Editing an antibody Fv against a Bacteroidota CoA-binding protein

The target, a CoA-binding protein from Bacteroidota: MEKTTLVLGASPKPDRFAYKAVRSLQRRSIPVIAIGRKDYDLEGIKIRKGKPGDIGPVHTVTLFLNPKNQEEYYDYILSLEPARIIFNPGTWNPAFAEIASKQGIQIVNDCMLIMLNNGKF

The starting antibody Fv: VH: EVQLQQSGPELVKPGASVKMSCKASGYTSRPDTMHWNKQSHGKSLEWIGYINRNSGGKGYNHKFKGKATLTVDKSSSTAYMDVRTLTSEDSAVYYCGRRRRRRYNYWGQGTTLTVSS VL: DVLMTQTPLSLPVSLGDQASISCRSSQTGLHPGFSFFLEWYLQKPGQSPKLLIYKVSNRASGVPDRFSGSGSGTDFTLKISRVEAEDLGVYYCFQAFKSETTFGGGTKLEIK

Co-folded model of the target and the binder:
């Protein structure tokens, strides 16, 4: 099963967890789409801004946005119909998780980097 | 296009329980949820609750918590609703409905429950 | 607990008339960043409900363009520009935001 993963809240800064998430997915040959505040395309990292409509099917959305910054993305994320949403540390949003769960989306409140290392992704 | 097939009518005595079914047929690769609604004769629909068909995660309208229990059998693609401690107020048509993309995409034909002494 | 109040309860019309059905929610937006999503359904006697409008104003597949939905906040409207015989039945508004999910009381559209 292909687990094409959208990293929402991506960063080009190597010491950010979102950056490490993109690199970790790439090393494991998991298809990754990164969305962040600004377009960036350098050194094997491509980040798109906004809410692109042409990203293809997405299996997993992994959040690196705090709950307030998630607000503008609710409709976008739900429109992608992902199989699951991962709320990384600092991103837990029970109101959005309830809405997504009611639409059949699996809710994961965990660190995706640890999940990747433990084989639980 | 696959639809929802509900179990047949039930005539039961007060105090008993009933278990009704809603079988979804056909292929689905997208997340959805099964919802249950009650419609007493001549009245509006009341939402009972939902169940995630893959994870078994569920939630209930507070009015029906403890009264209705939702389950799913993944191998048969069948959702179940158990209604306990029946009274005449439970007499109604019960509908299952499959929700995807924030709407009811499909409804079952309804199961008529009559609670009669 | 959210109440959805529909008016009128009964709407007698002649074929070809305009029809307008109102739905009012007892609460405004319940959480920052979420749009209040309203749906409209038509139920004919002995049948299951059928979707007409989702997300306030989007017509479901196969629904004629004489149906339109509008509204915001607590007030929502379904309009039928020229009523046809197939439009007769009971109309329900519905909201599924959070755990406060409920149907309106219904509006019966009937020939006078």
């Amino acid at each position: 099963m292909e687990k094409t993963t959208l990293v929402l809240g991506a960063s080009p800064k190597p010491d950010r967890f979102a950056y490490k998430a993109v690199r970790s997915l790439q090393r494991r040959s998991i298809p990754v789409i990164a969305i962040g505040r600004k377009d960036y395309d350098l050194e094997g990292i491509k980040i798109r801004k906004g809410k692109p409509g042409d990203i293809g099917p997405v299996h997993t959305v992994t959040l690196f946005l705090n709950p307030k910054n998630q607000e503008e993305y609710y409709d976008y994320i739900l429109s992608l119909e992902p199989a699951r949403i991962i709320f990384n540390p600092g991103t837990w949003n029970p109101a959005f998780a309830e809405i997504a769960s009611k639409q059949g989306i699996q809710i994961v409140n965990d660190c995706m980097l640890i999940m990747l290392n433990n084989g639980k992704f | 296009e696959v639809q929802l097939q509900q179990s047949g009518p039930e005539l039961v005595k007060p105090g008993a329980s009933v278990k009704m079914s809603c079988k979804a047929s056909g292929y689905t690769s997208r997340p959805d949820t099964m919802h249950w609604n009650k419609q007493s004769h001549g009245k509006s629909l009341e939402w009972i609750g939902y169940i995630n068909r893959n994870s078994g995660g569920k939630g209930y309208n507070h009015k029906f918590k403890g009264k209705a229990t939702l389950t799913v059998d993944k191998s048969s693609s069948t959702a179940y609703m158990d209604v306990r401690t029946l009274t005449s107020e439970d007499s109604a048509v019960y509908y299952c409905g499959r929700r995807r993309r924030r709407r009811y995409n499909y409804w079952g034909q309804g199961t008529t429950l009559t609670v009669s002494s | 607990d959210v109440l959805m109040t529909q008016t009128p309860l009964s709407l007698p019309v002649s074929l070809g008339d305009q029809a307008s059905i109102s739905c009012r929610s007892s609460q405004t937006g319940l959480h920052p960043g979420f749009s209040f999503f309203l749906e409209w359904y038509l139920q004919k006697p002995g049948q299951s409900p059928k979707l007409l409008i989702y997300k306030v104003s989007n017509r479901a597949s196969g629904v004629p363009d004489r149906f339109s939905g509008s509204g915001s906040g607590t007030d929502f409207t379904l309009k039928i520009s020229r009523v046809e015989a197939e439009d007769l039945g009971v109309y329900y508004c519905f909201q599924a935001f959070k755990s406060e999910t409920t149907f309106g009381g219904g509006t019966k559209l009937e020939i006078k």

HC and LC mark the binder's heavy and light chains, and residues without a chain label belong to the target. Numbering runs sequentially along each chain.

The site spans two helices and the adjoining loops. It offers acidic D75 and E81, a hydrophobic surface around Y74, A95 and I99, and the stretch from K102 to G104. At the start, HC arginines pair with the acids while LC aromatics cover the hydrophobic surface. All structures and binding effects described here are computed predictions rather than measurements.

1. Problem: What does HC T33A do in CDR-H1? Solution: It scores above the starting design and is kept. Threonine touches K102 and Q103 and hydrogen-bonds to the K102 backbone. Alanine still touches K102, while HC H35 takes over the bond and HC N52 gains one to the I105 backbone. The smaller side chain may let these neighbours settle closer.

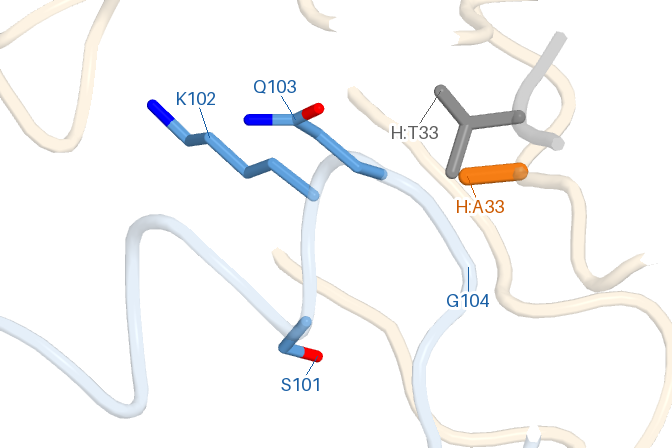
HC T33A beside K102 and Q103, with the old side chain gray, the new one orange and target residues blue. The close-ups each come from a single predicted structure, whose polar contacts are dashed; a bond that most other predictions lack is treated as absent in the text.

2. Problem: How does nearby HC P31D fare? Solution: It falls far below the best design so far. Proline rests against A83 and G104, whereas the aspartate variant cannot be placed reliably. Losing a rigid, nonpolar residue or adding charge near E81 could be responsible.

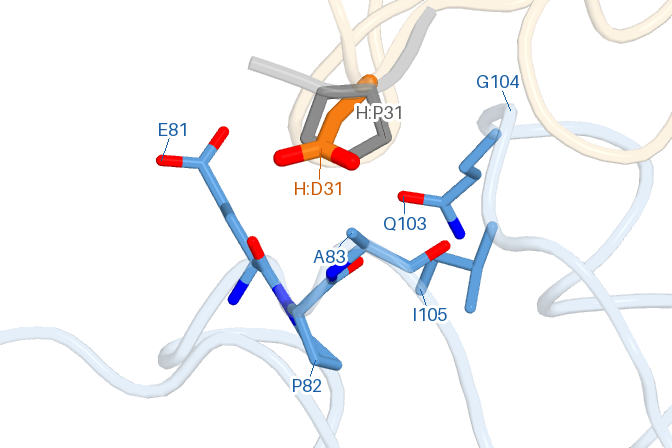
HC P31D laid onto the earlier pose, near E81, A83 and G104.

3. Problem: What follows from LC S99I in CDR-L3? Solution: The design scores below the best so far. Serine makes a backbone hydrogen bond to K102, and with isoleucine the binding arrangement becomes uncertain. Branching so close to the backbone may disturb the loop's shape.

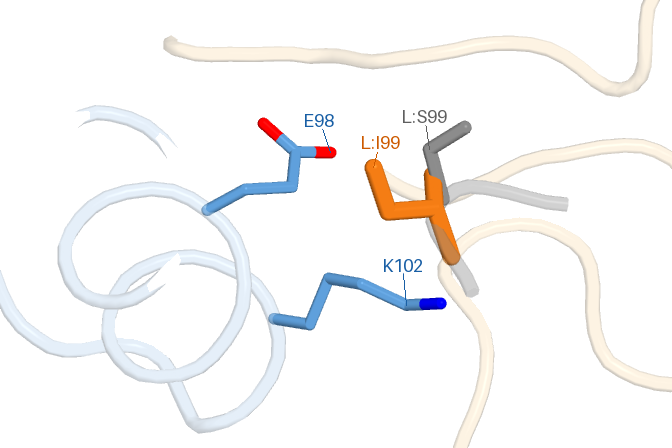
LC S99I with E98 and K102.

4. Problem: Does LC F36N in CDR-L1 make a difference? Solution: It scores about level and is not adopted. Neither side chain contacts the target consistently at this stage, which probably explains the indifference.

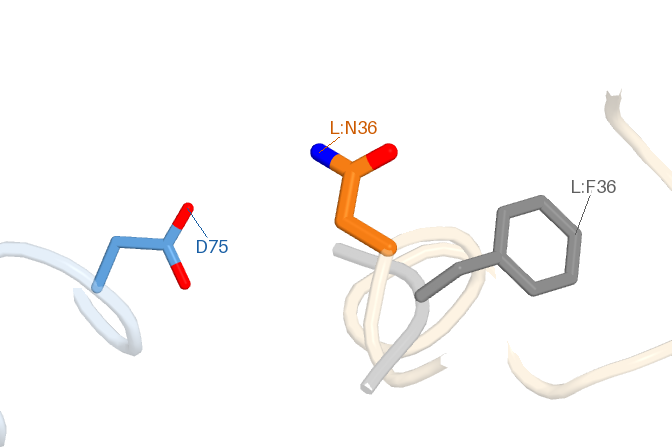
LC F36N with D75.

5. Problem: What comes of HC D32N + HC R100L + HC R101L + LC S99R? Solution: This set scores far below the best design so far. Previously, both arginines form salt bridges with E81, HC D32 grazes Q103 and G104, and LC S99 bonds to K102. The variant has no dependable placement. Leucines cannot pair with E81, a plausible cost, but the edits cannot be judged separately.

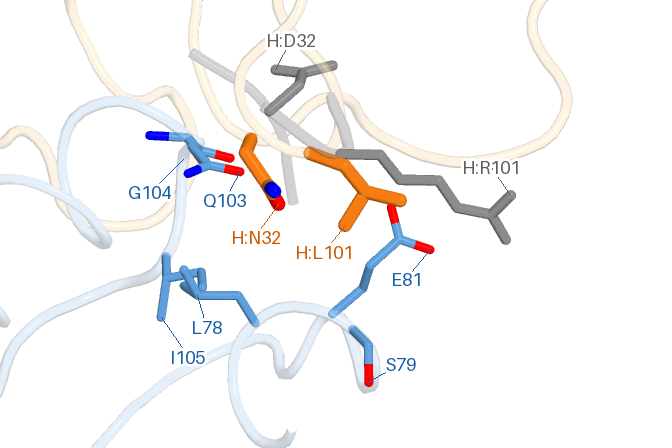
HC R101L + HC D32N laid onto the earlier pose, near E81, Q103 and G104.

6. Problem: What is the effect of LC F34E in CDR-L1? Solution: The score drops far below that of the best design so far. Phenylalanine nestles among Y74, F96 and I99, while glutamate leaves the complex poorly defined. A charged group is probably a poor substitute for a ring on this hydrophobic patch.

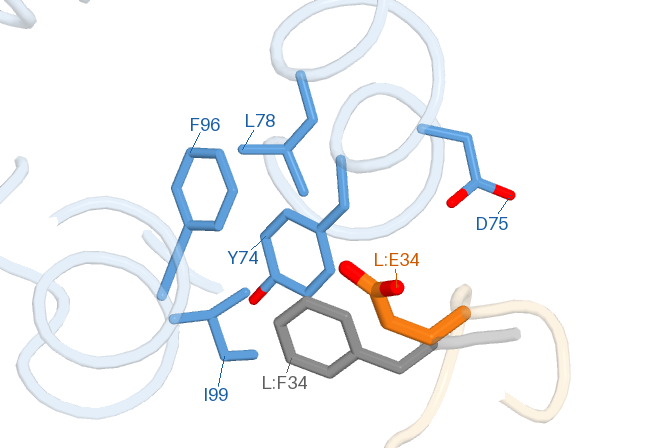
LC F34E with Y74, F96 and I99.

7. Problem: How does HC R99L in CDR-H3 compare? Solution: It comes out roughly even, so arginine stays. Arginine only brushes K102 and Q103, and leucine only Q103, suggesting that neither adds much to the interface.

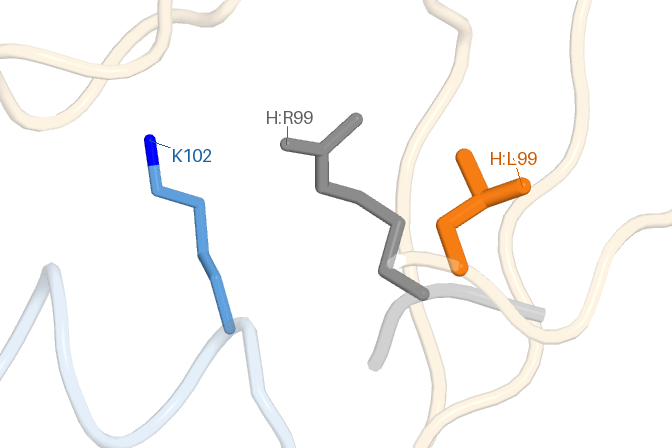
HC R99L with K102.

8. Problem: What happens with HC D32A + HC R101N + LC F97L + LC K98P? Solution: The combination scores far above the best design so far and replaces it. HC A32 remains marginal, like the aspartate. HC N101 gives up the salt bridge but stays against E81 and adds a backbone hydrogen bond to Q103.

Where their predecessors made only glancing contacts, LC L97 forms a backbone hydrogen bond to K102 and LC P98 lies against A95 and I99. Elsewhere, HC N54 bonds to the G104 backbone and HC R102 adds contacts with D75 and S79, while LC S99 loses its bond to K102. Proline may both stiffen the loop and cover nonpolar surface, though this design isolates no single edit.

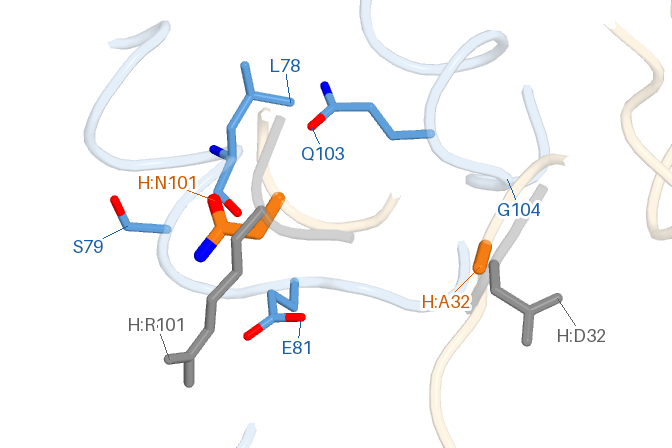
HC R101N + HC D32A with E81, Q103 and G104.

9. Problem: Where does LC A96L in CDR-L3 land? Solution: It scores much the same and is left out. Leucine reaches I99 and K102, where alanine only skims I99. However, HC A33 loses contact with Q103 and HC R102 fits less closely against D75, so gains and losses may cancel.

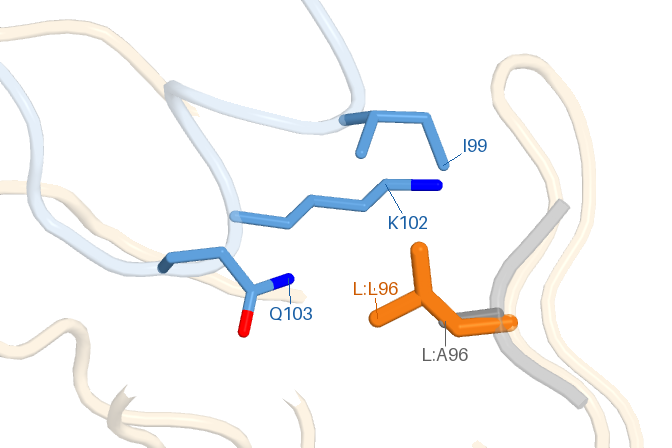
LC A96L with I99, K102 and Q103.

10. Problem: What does HC R100K do in CDR-H3? Solution: Lysine scores below arginine, which stays. Both lie against E81 and form a salt bridge with it, so the contacts do not explain the difference.

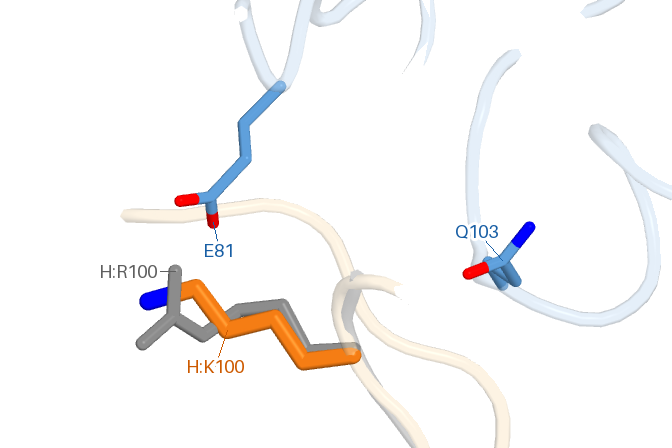
HC R100K with E81 and Q103.

11. Problem: How does HC R102L + HC N105D + LC F37L + LC E100T fare? Solution: It scores above the best design so far, and all four edits are carried forward. HC L102 surrenders arginine's bonds to D75 and S79, but retains the L78 contact and the backbone bond to Q103, against which it now also rests. LC L37 keeps I99 and leaves L78. The other two positions have no lasting contact before or after.

Meanwhile, LC F36 meets Y74 and HC N101 loses its bond to Q103. A better nonpolar fit around L78 is a possible explanation, but the credit belongs to the set.

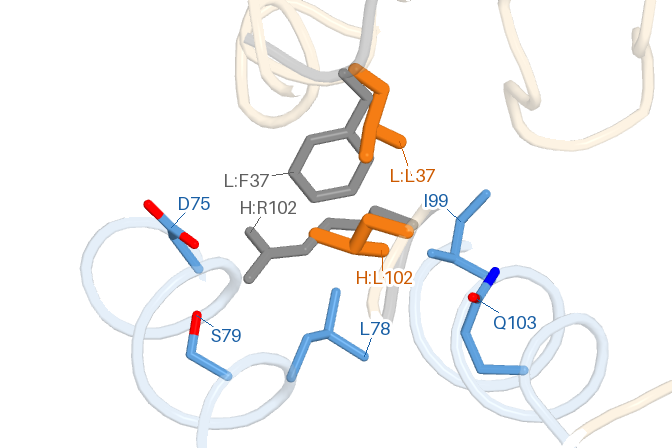
HC R102L + LC F37L with D75, L78, I99 and Q103.

12. Problem: What is the result of LC P98H? Solution: Histidine scores below proline and is dropped. Close contact with A95 and I99 gives way to a faint touch on I99 and K102. LC S99 regains its K102 bond, but LC F34 loses A95, LC F36 loses Y74 and HC N54 loses its G104 bond. Proline appears to help seat the surrounding hydrophobic contacts.

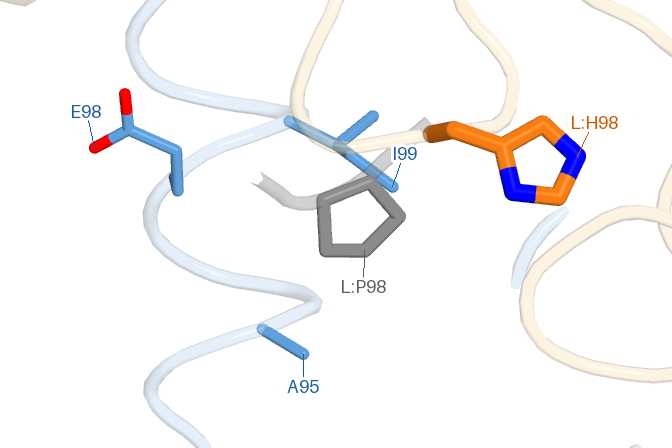
LC P98H with A95, E98 and I99.

13. Problem: How does LC T101D in CDR-L3 compare? Solution: Scoring above the best design so far, it is adopted. Threonine's hydrogen bond to K102 becomes a salt bridge with closer contact, and this charge pairing likely drives the gain. HC Y50 also engages E98, while LC S99 moves its backbone bond from E98 to K102.

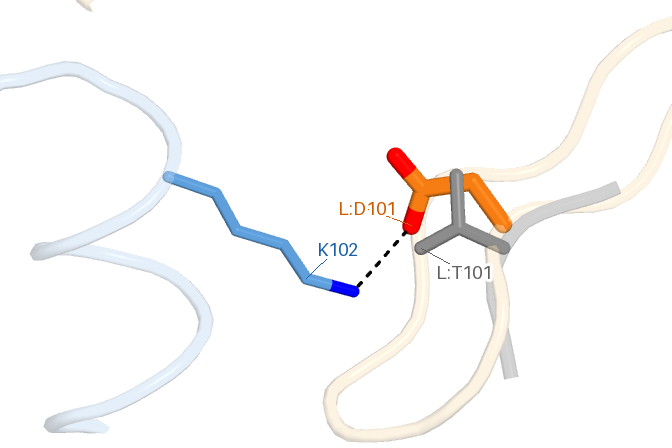
LC T101D with K102.

14. Problem: What comes of HC Y50D + HC R103Y + LC P32Y + LC L97I? Solution: Together they score far below the best design so far. HC Y50, in CDR-H2, hydrogen-bonds to E98 and S101 and leans on K102, whereas aspartate scarcely reaches S101 and K102. HC Y103 remains peripheral, LC Y32 loses proline's faint contacts with E71 and Y74, and LC I97 keeps the backbone bond to K102.

HC N101 gains a bond to E81, but HC A32, LC K55 and LC S99 lose interactions. Replacing tyrosine with a short acid near E98 is a likely cause, although it is not tested alone.

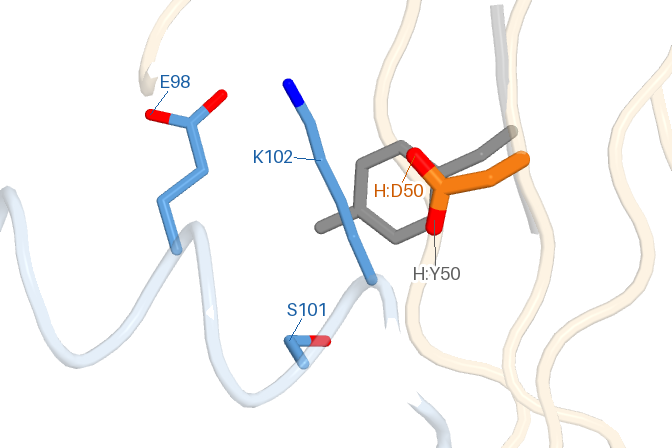
HC Y50D with E98, S101 and K102.

15. Problem: What about HC P31A + HC G59L + HC R99E + LC P98H? Solution: The result is a score far below the best design so far. Beforehand, HC P31 contacts G104, LC P98 covers A95 and I99, and the other two residues hardly reach the target. Afterwards, no reliable complex emerges. LC P98H is already unfavorable alone, but each edit's share here is unknown.

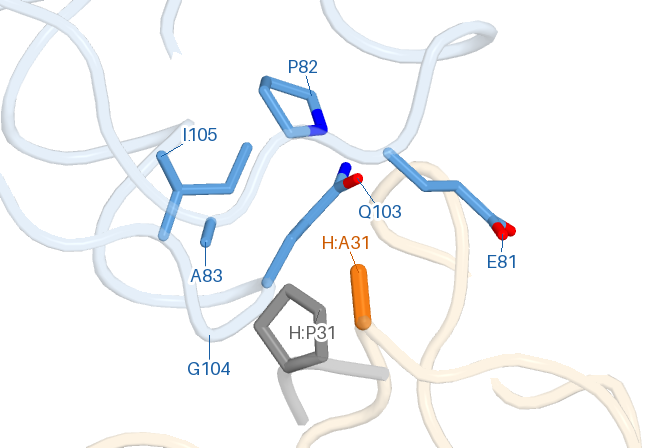
HC P31A with A83, G104 and I105.

16. Problem: What does HC N54G do in CDR-H2? Solution: The two designs score about alike, and asparagine remains. By now it only grazes G104, so glycine's lack of contact seems to cost little.

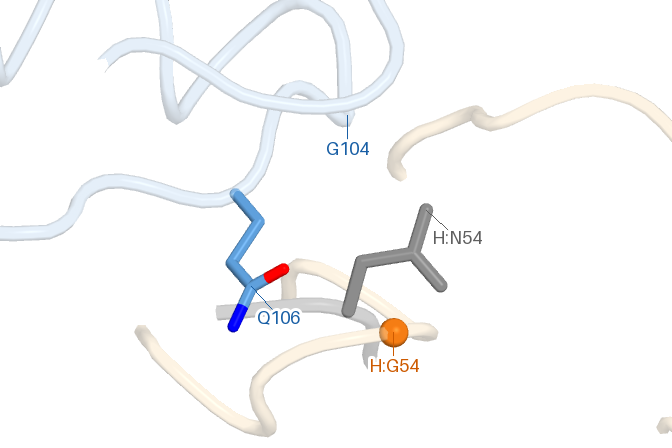
HC N54G with G104 and Q106.

17. Problem: How does LC S99F fare? Solution: It scores on a par with the best design so far and is not kept. The ring meets P94, A95 and E98, and LC P98 takes over serine's backbone bond to K102. HC W47 and LC D101 lose close packing with K102, perhaps offsetting the new contacts.

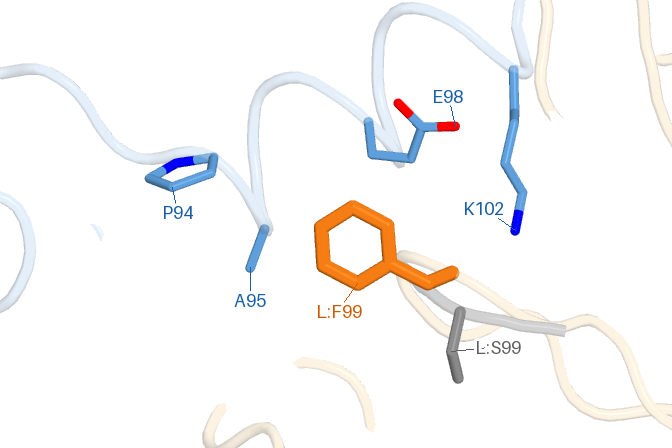
LC S99F with P94, A95, E98 and K102.

The overall best is design 13, which accumulates the edits of designs 1, 8, 11 and 13. It scores far above the start, and its interface is predicted with confidence.

Its sequence: VH: EVQLQQSGPELVKPGASVKMSCKASGYTSRPAAMHWNKQSHGKSLEWIGYINRNSGGKGYNHKFKGKATLTVDKSSSTAYMDVRTLTSEDSAVYYCGRRRNLRYDYWGQGTTLTVSS VL: DVLMTQTPLSLPVSLGDQASISCRSSQTGLHPGFSFLLEWYLQKPGQSPKLLIYKVSNRASGVPDRFSGSGSGTDFTLKISRVEAEDLGVYYCFQALPSTDTFGGGTKLEIK

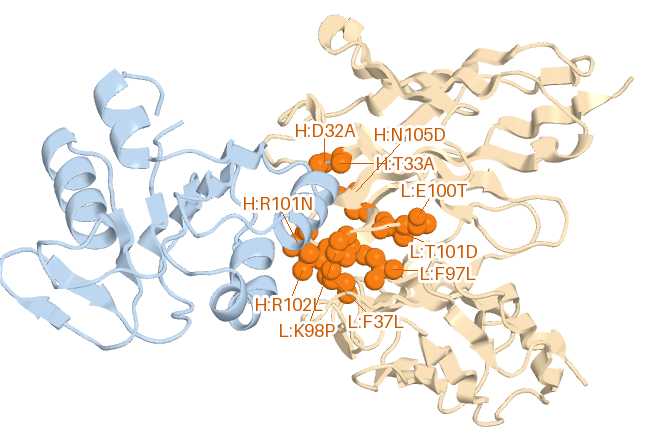
The final complex, with the target pale blue, the binder pale orange and side chains that differ from the start as orange spheres.

What does this target want from a binder? The predictions favor surrounding K102 with an acid at LC 101, rings at HC H35, HC W47 and HC Y50, and backbone hydrogen bonds from CDR-L3. Alongside, they favor a small residue at HC 33 and proline at HC 31, against Q103 and G104.

On the hydrophobic surface, they favor an aromatic at LC 34 and proline at LC 98, with leucines at HC 102 and LC 37 supported only as part of a set. At the acidic edge, HC R100 pairs with E81, where arginine outscores lysine, and LC K55 pairs with D75.

The predictions argue against acids at HC 31, LC 34 and probably HC 50, histidine at LC 98, isoleucine at LC 99, and possibly the removal of both salt bridges to E81. Extra bulk that makes new contacts while displacing others brings no predicted gain in binding.